Scientist: A tyrosine on one of the target's helices sits among hydrophobic side chains, with glutamates nearby. That is our site on an archaeal MPN domain-containing protein.

The target sequence is: MHGTSLDDRFCRNRIGLQKIIISESQKKILADHAVNEKPNESCAILFGTIDGQKTKVKEIFLTKNIDESPVNFTISNEQLIKCYKTAEEREMEVVGIFHSHPNSEAYPSDTDKKFMDSNPVVWVIYSGISNDFKAYVLESNILEVLIET

The starting minibinder, 92 residues long, is: MSRARRRVRRQFQFFFSEFLQQSKKSKDKKRAEKLFKEALKLLDEAIEKPEHHPSTLIFLFNIVFTQNENKSPEDLVKAIKKVFKEILELNR

Computed backbone of the complex, before any changes:
Amino acid sequence: MHGTSLDDRFCRNRIGLQKIIISESQKKILADHAVNEKPNESCAILFGTIDGQKTKVKEIFLTKNIDESPVNFTISNEQLIKCYKTAEEREMEVVGIFHSHPNSEAYPSDTDKKFMDSNPVVWVIYSGISNDFKAYVLESNILEVLIET
Amino acid sequence: MSRARRRVRRQFQFFFSEFLQQSKKSKDKKRAEKLFKEALKLLDEAIEKPEHHPSTLIFLFNIVFTQNENKSPEDLVKAIKKVFKEILELNR
Repeated sequence: MHGTSLDDRFCRNRIGLQKIIISESQKKILADHAVNEKPNESCAILFGTIDGQKTKVKEIFLTKNIDESPVNFTISNEQLIKCYKTAEEREMEVVGIFHSHPNSEAYPSDTDKKFMDSNPVVWVIYSGISNDFKAYVLESNILEVLIET
Repeated sequence: MSRARRRVRRQFQFFFSEFLQQSKKSKDKKRAEKLFKEALKLLDEAIEKPEHHPSTLIFLFNIVFTQNENKSPEDLVKAIKKVFKEILELNR
């Protein structure tokens, strides 16, 4: 029966076995950023490490949404270059991206899904309505990623 | 060829083919091909360095790509070139 076990490496980022660890202090930083940027979407890049099915956020790179829009975000090229430099200097990788929905639930919009389809990192969304965090990855379908604290 | 590089190349080729469907002039097609080859070469150079984290480079390429996909091929390639040339200089 050895052939019935799945190789978890091939199933990485698929079923709800994925976890992203975000501390209470990190959640507060992200929520405060979302509130401070209202009525616009806020955004941030999440640095850390990936160990199998477990992603640990070690550092938050707060970004400015240059769209200044309640429904879209854009991160400038200058900020993306700084993000890369920070990741290399600290020997971390980008493990996720954060944005907020000031006026909707923490679920990906159609626009969000386009970004997710191209970007196989964990997407963390904060809802200004629910004051709640959800995390997702898009493979064939939207898959929820468990947020652990 | 690394798996990460191959995936990014496939994404770029897919975007390029969609752009070609919108372009009706053969001059625009040849020009777009040249521009996209230049962008892919910069990505390939960045990925081949042993210090790099391919997942981070893929992330940056995909963000720049998605944020500029509704612009002209020239503007898209310009954005990619600006980011990746600076990244290559940082990794010296």

How do they meet?

Colleague: Every structure and every change in binding here comes from computation, not measurement. That tyrosine, the target's Tyr84, touches the binder's third and fourth helices and adjoining loops. The third helix also reaches across to the target's Phe115.

Scientist: What happens with Phe59 to Met, Leu60 to Gln and Glu86 to Ile in the binder?

Colleague: That step ranks far worse, with no reliable pose. In the starting design, Phe59 rests on the target's Ile45, Val94 and Ile97, Leu60 on Leu80 and Tyr84, and Glu86 on Ile81. Losing an aromatic ring and putting an amide into hydrophobic packing could both hurt, but their effects can't be separated.

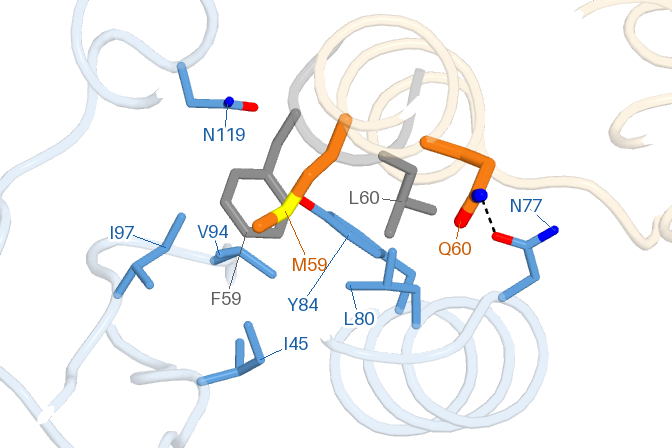
Phe59 to Met and Leu60 to Gln near the target's Ile45, Leu80 and Tyr84, with old side chains gray, new ones orange and target residues blue. Dashes in these pictures mark polar contacts in a single prediction; the description keeps to bonds found in a majority of the models.

Scientist: And Arg7 to Asp, Leu57 to Phe and Ile63 to Val?

Colleague: Together they are inferior by the score. Position 7 loses a faint touch on the target's Pro120, and Phe57 still lies against Tyr84. The shorter Val63 keeps Leu80 but no longer reaches Asn119, which may contribute.

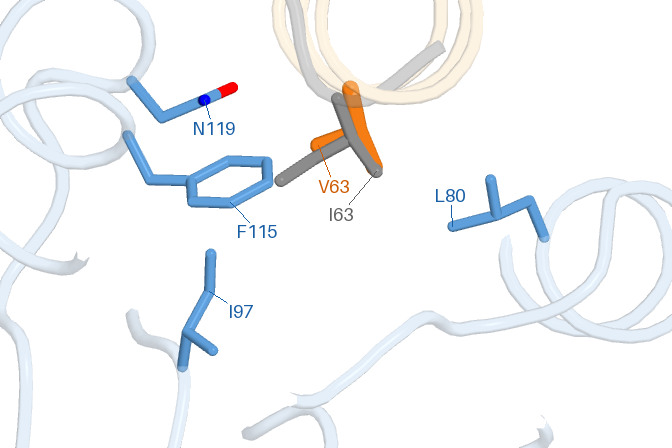
Ile63 to Val near the target's Leu80 and Asn119.

Scientist: What about Ile58 to Glu?

Colleague: It is predicted to be harmless, though no gain. Neither side chain at this third-helix position touches the target consistently, which probably explains why a charge is tolerated.

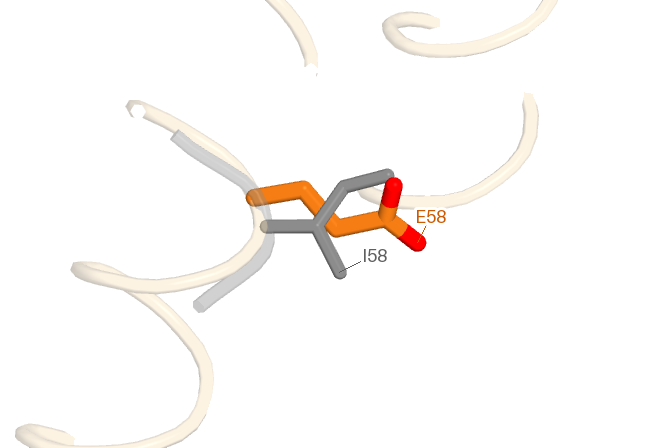
Ile58 to Glu, with no target residue close enough to draw.

Scientist: Suppose we combine Leu57 to Phe, Asn62 to Glu and Glu86 to Arg?

Colleague: The modelled interaction gets far weaker, and the pose becomes too uncertain to read. The original residues contact the target's Tyr84, Ser118 and Ile81, respectively. Asn62 hydrogen-bonds to the Ser118 backbone, and glutamate lacks its donor group, but that is only one possible cause.

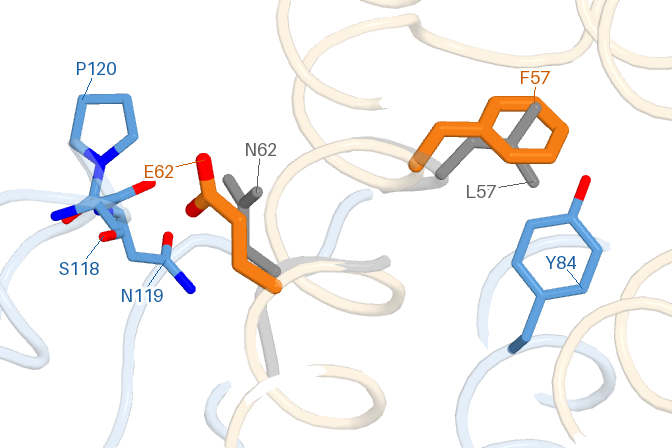
Asn62 to Glu and Leu57 to Phe near the target's Ser118 and Tyr84.

Scientist: How does Ala79 to Glu fare?

Colleague: It ranks better and becomes the current lead. On the fourth helix, alanine only grazes the target's Asn77, while the longer glutamate hydrogen-bonds to it. A carboxylate is a good acceptor for an amide, so that bond plausibly explains the gain.

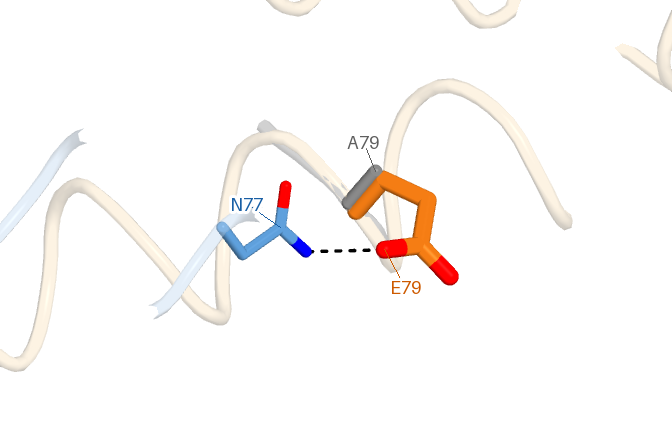
Ala79 to Glu beside the target's Asn77.

Scientist: On that background, what do Phe19 to Leu, Thr56 to Asn and Thr66 to Ser do?

Colleague: They are predicted to be helpful, and all three carry forward into the current lead. Thr56 bonds to the target's Val94 backbone. Asn56, whose amide can both donate and accept, keeps that bond, adds others to Glu88 and the Met92 backbone, and leans on Tyr84. Ser66 stays against Phe115 but switches its hydrogen bond from Ser118 to Asn119. Position 19 makes no lasting contact either way.

The pose also shifts: the binder's Val83 gains the target's Ile81, while some contacts go, including a salt bridge from binder Glu69 to target Lys114. Asn56 is an attractive explanation, but no substitution is isolated.

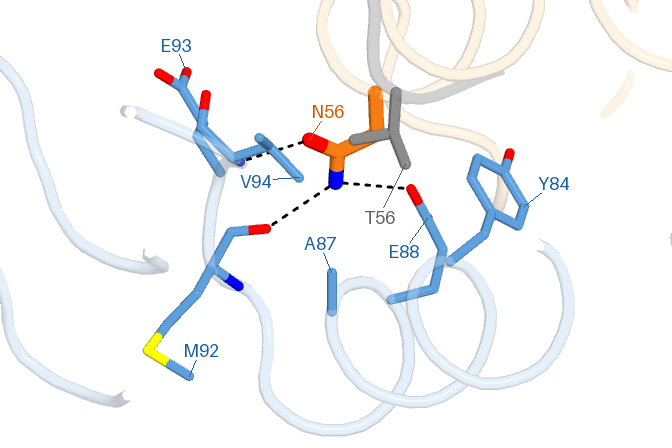
Thr56 to Asn among the target's Tyr84, Glu88, Met92 and Val94.

Scientist: What does Pro50 to Ile do?

Colleague: The design ranks about the same, so the current lead stays. In the loop before the third helix, proline has no regular contact, and isoleucine just brushes the target's Tyr84 and Glu88. The binder's His52 leaves Tyr84 for Glu91, and His53 gains Glu91 and Met92, perhaps an even trade.

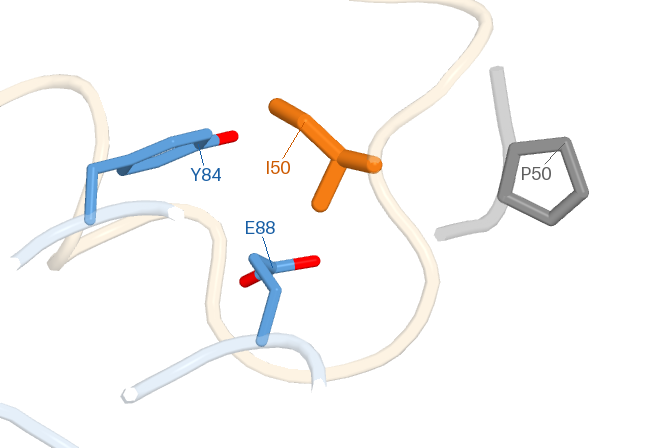
Pro50 to Ile near the target's Tyr84 and Glu88, with the old binder laid onto the new pose.

Scientist: And next door, Glu51 to Lys?

Colleague: That is inferior by the score. One might expect lysine to pair with the target's Glu88, but like glutamate it hardly touches it. The binder's His52 leaves Tyr84 again, though that came without a net penalty in the previous step, so the cause is unclear.

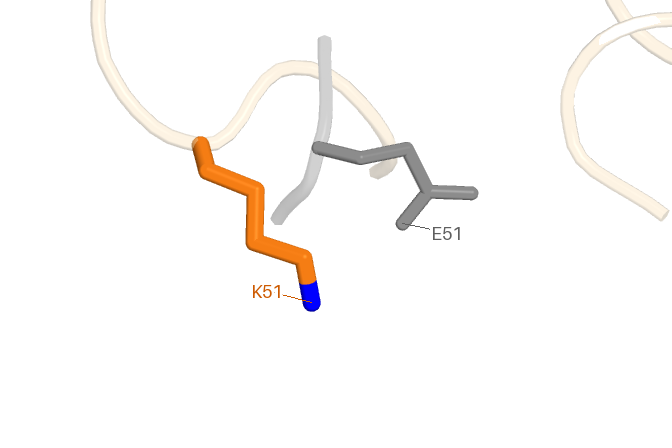
Glu51 to Lys, with no target residue near enough to show.

Scientist: What about Gln11 to Arg?

Colleague: The modelled interaction weakens. Glutamine, on the first helix, has no stable target contact, and arginine only skims Ser118 and Pro120. Such light contacts don't account for the loss.

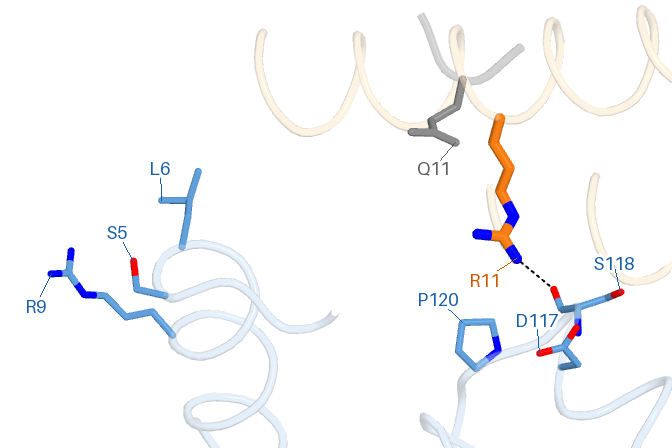
Gln11 to Arg near the target's Arg9, Ser118 and Pro120.

Scientist: How about Phe15 to Ile, Ser55 to Thr and Leu57 to Tyr?

Colleague: This step ranks far worse. Thr55 turns a faint contact with the target's Glu93 into a hydrogen bond, and Tyr57 adds one to Tyr84. However, the binder's His52 stops packing against Tyr84, and Ser66 loses its bond to Asn119. Position 15 stays off the interface, though a smaller residue might disturb the binder's fold. New hydrogen bonds alone don't ensure a better prediction.

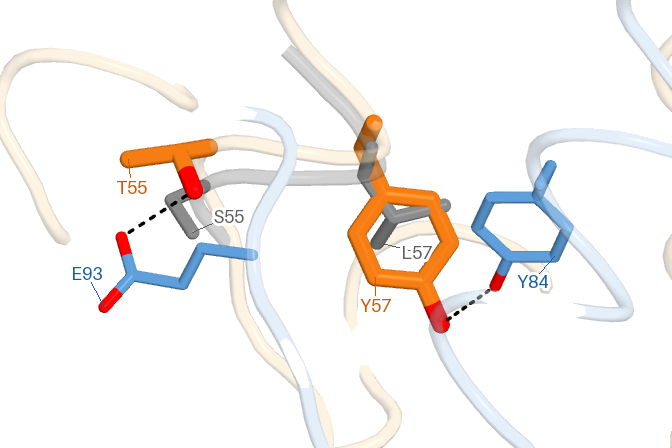
Leu57 to Tyr and Ser55 to Thr beside the target's Tyr84 and Glu93.

Scientist: Then Glu51 to Asp, Ser55 to Gln and Gln67 to Tyr?

Colleague: The combination is predicted to be very harmful. Asp51 remains marginal to the target's Glu88, and Gln55 settles against Glu93. Tyr67 retains glutamine's contact with Thr74 and bond to the Ile75 backbone, and adds packing on Ile75, Leu80 and Phe115. This step alone can't assign blame.

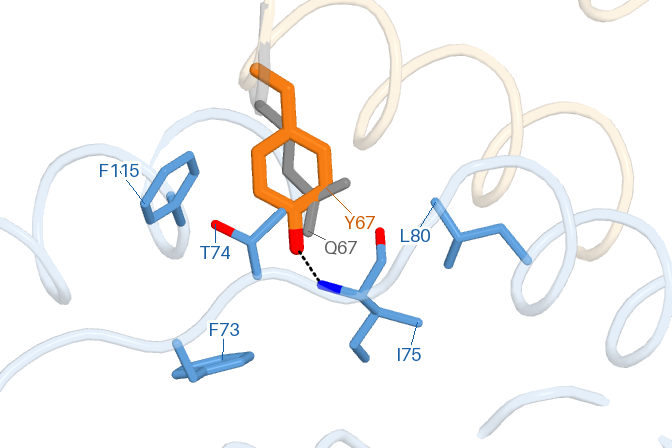
Gln67 to Tyr among the target's Thr74, Ile75, Leu80 and Phe115.

Scientist: What comes of Ile63 to Met?

Colleague: It ranks worse. Both residues touch the target's Leu80, but the backbone hydrogen bond from position 63 to Asn119 gives way to simple packing. Branched isoleucine may fit this spot better than flexible methionine.

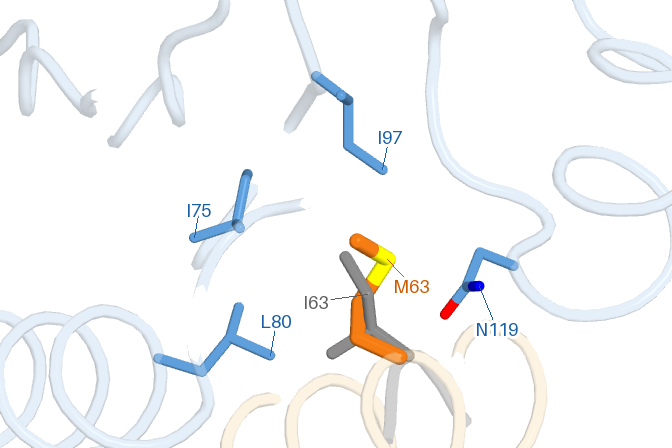
Ile63 to Met near the target's Leu80 and Asn119.

Scientist: And His53 to Lys?

Colleague: The modelled interaction gets weaker. This loop histidine bonds to the target's Glu88 through its own backbone, and both packs against and bonds to Glu93. Lysine lies against Glu91 and Met92 instead. Losing those specific bonds may outweigh any attraction to an acidic surface.

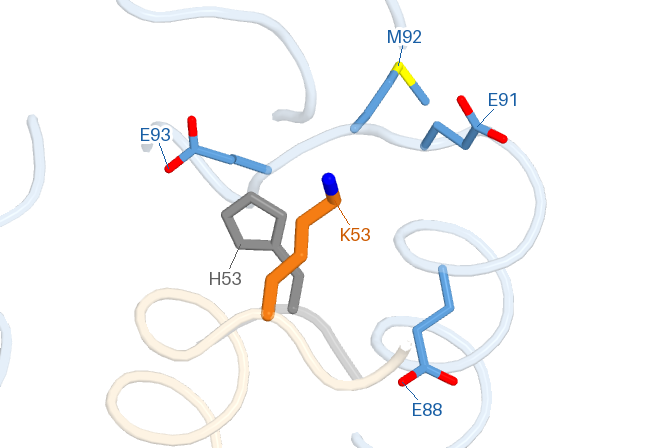
His53 to Lys near the target's Glu88, Glu91, Met92 and Glu93.

Scientist: What does Gln67 to Tyr do by itself?

Colleague: It is far inferior by the score, so it could account for the earlier combination's decline. Again the ring keeps the bond to the target's Ile75 backbone and spreads from Thr74 onto Ile75, Leu80 and Phe115. The added contacts don't explain the drop, though the ring may be too bulky for this end of the third helix.

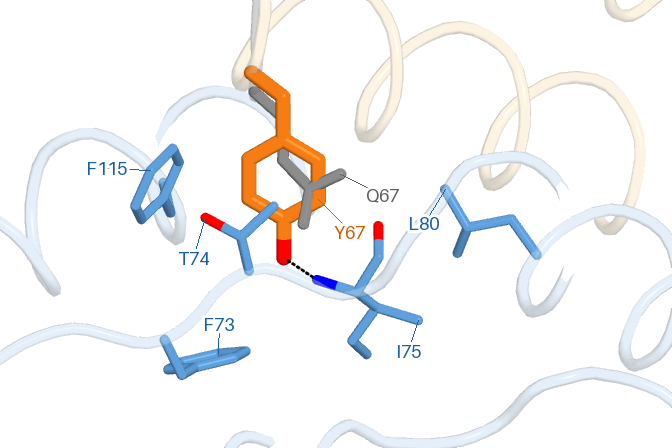
Gln67 to Tyr alone, beside the target's Thr74, Ile75, Leu80 and Phe115.

Scientist: What about Glu86 to Asp?

Colleague: That is predicted to be harmful. Both acids lie against the target's Ile81, while the binder's His52 moves off Tyr84. Aspartate is shorter and less suited to a helix, which might matter here in the fourth helix, but the contacts give no clear answer.

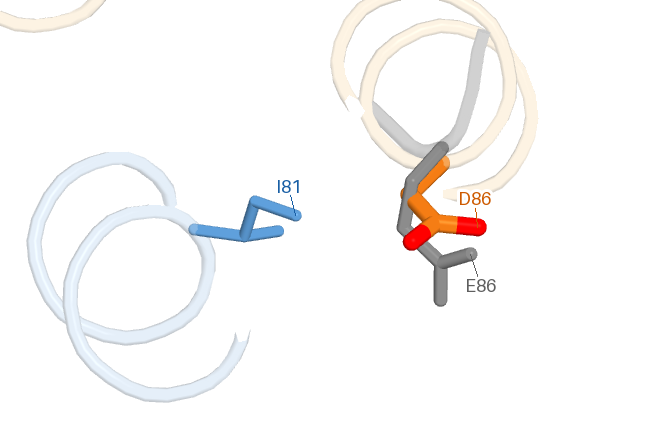
Glu86 to Asp against the target's Ile81.

Scientist: And Glu51 to Leu?

Colleague: By the score, it is level with the current lead. Leucine still only grazes the target's Glu88, and now Tyr84 too, while the binder's His52 trades Tyr84 for Glu88 and Glu91. Position 51 apparently doesn't need a negative charge, despite lysine ranking worse.

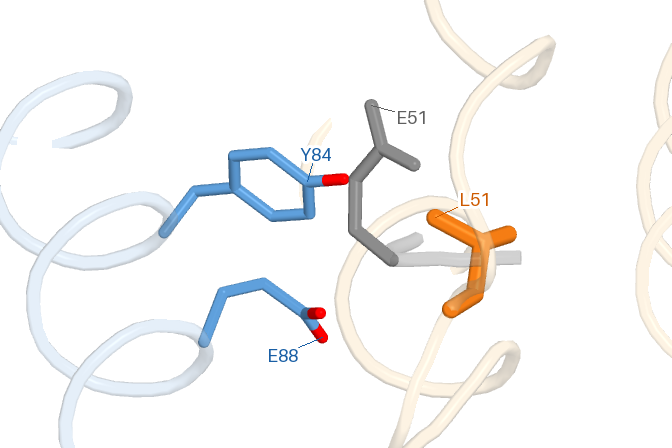
Glu51 to Leu near the target's Tyr84 and Glu88.

Scientist: What happens with Glu51 to Asp, Asn56 to Leu and Leu57 to Gln?

Colleague: They rank far worse, and no trustworthy pose emerges. Leucine's side chain can't make Asn56's bonds to the target's Glu88, Met92 and Val94, and glutamine puts a polar group where Leu57 meets Tyr84. Either could matter, and Asp51 can't be excluded.

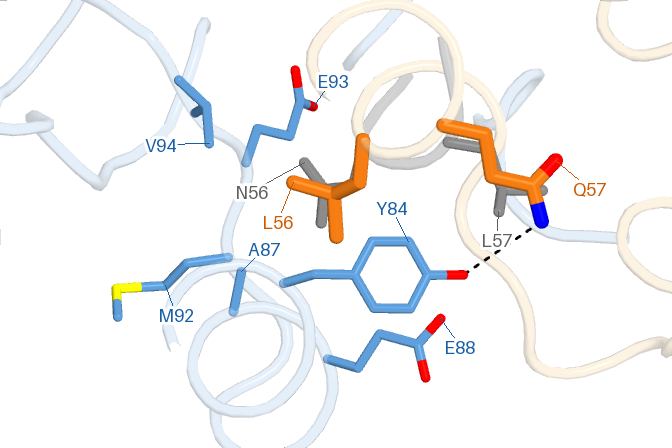
Asn56 to Leu and Leu57 to Gln near the target's Tyr84, Glu88, Met92 and Val94.

Scientist: Which design comes out on top?

Colleague: The one carrying Ala79 to Glu, Phe19 to Leu, Thr56 to Asn and Thr66 to Ser. It ranks far better than the start, with a confidently predicted interface.

Its sequence is: MSRARRRVRRQFQFFFSELLQQSKKSKDKKRAEKLFKEALKLLDEAIEKPEHHPSNLIFLFNIVFSQNENKSPEDLVKEIKKVFKEILELNR

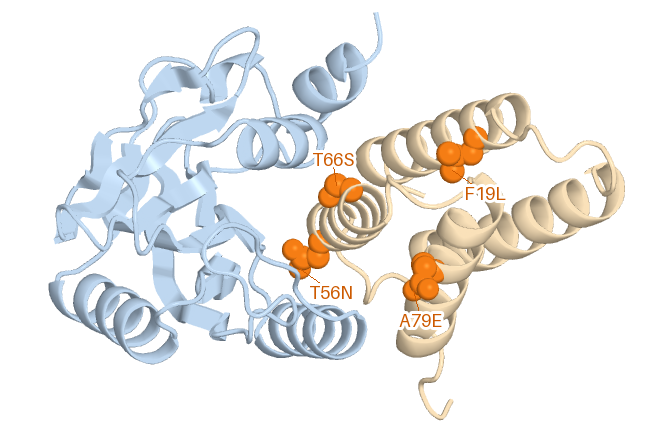
The final complex, with the target pale blue, the binder pale orange and side chains that differ from the start as orange spheres.

Scientist: So what does this target want from a binder?

Colleague: The predictions favor a hydrophobic center: the binder's Phe59 on the target's Ile45, Val94 and Ile97, and aliphatic Leu57, Leu60, Ile63, Val83 and Ile87 over Leu80, Ile81 and Tyr84. Around it they favor well-placed hydrogen bonds, from binder Glu79 to Asn77, His53 to Glu93, Asn56 to Glu88 and nearby backbone, Asn62 to the Ser118 backbone, Ser66 to Asn119, and Gln67 to the Ile75 backbone. Several of these preferences rest only on combined substitutions.

Binder positions 50 and 58 tolerate the changes tried. The predictions argue most strongly against tyrosine at 67, and also against methionine at 63, aspartate at 86, arginine at 11 and lysine at 51 or 53. Combinations that make the hydrophobic center more polar fare badly too, and extra contacts help only some of the time.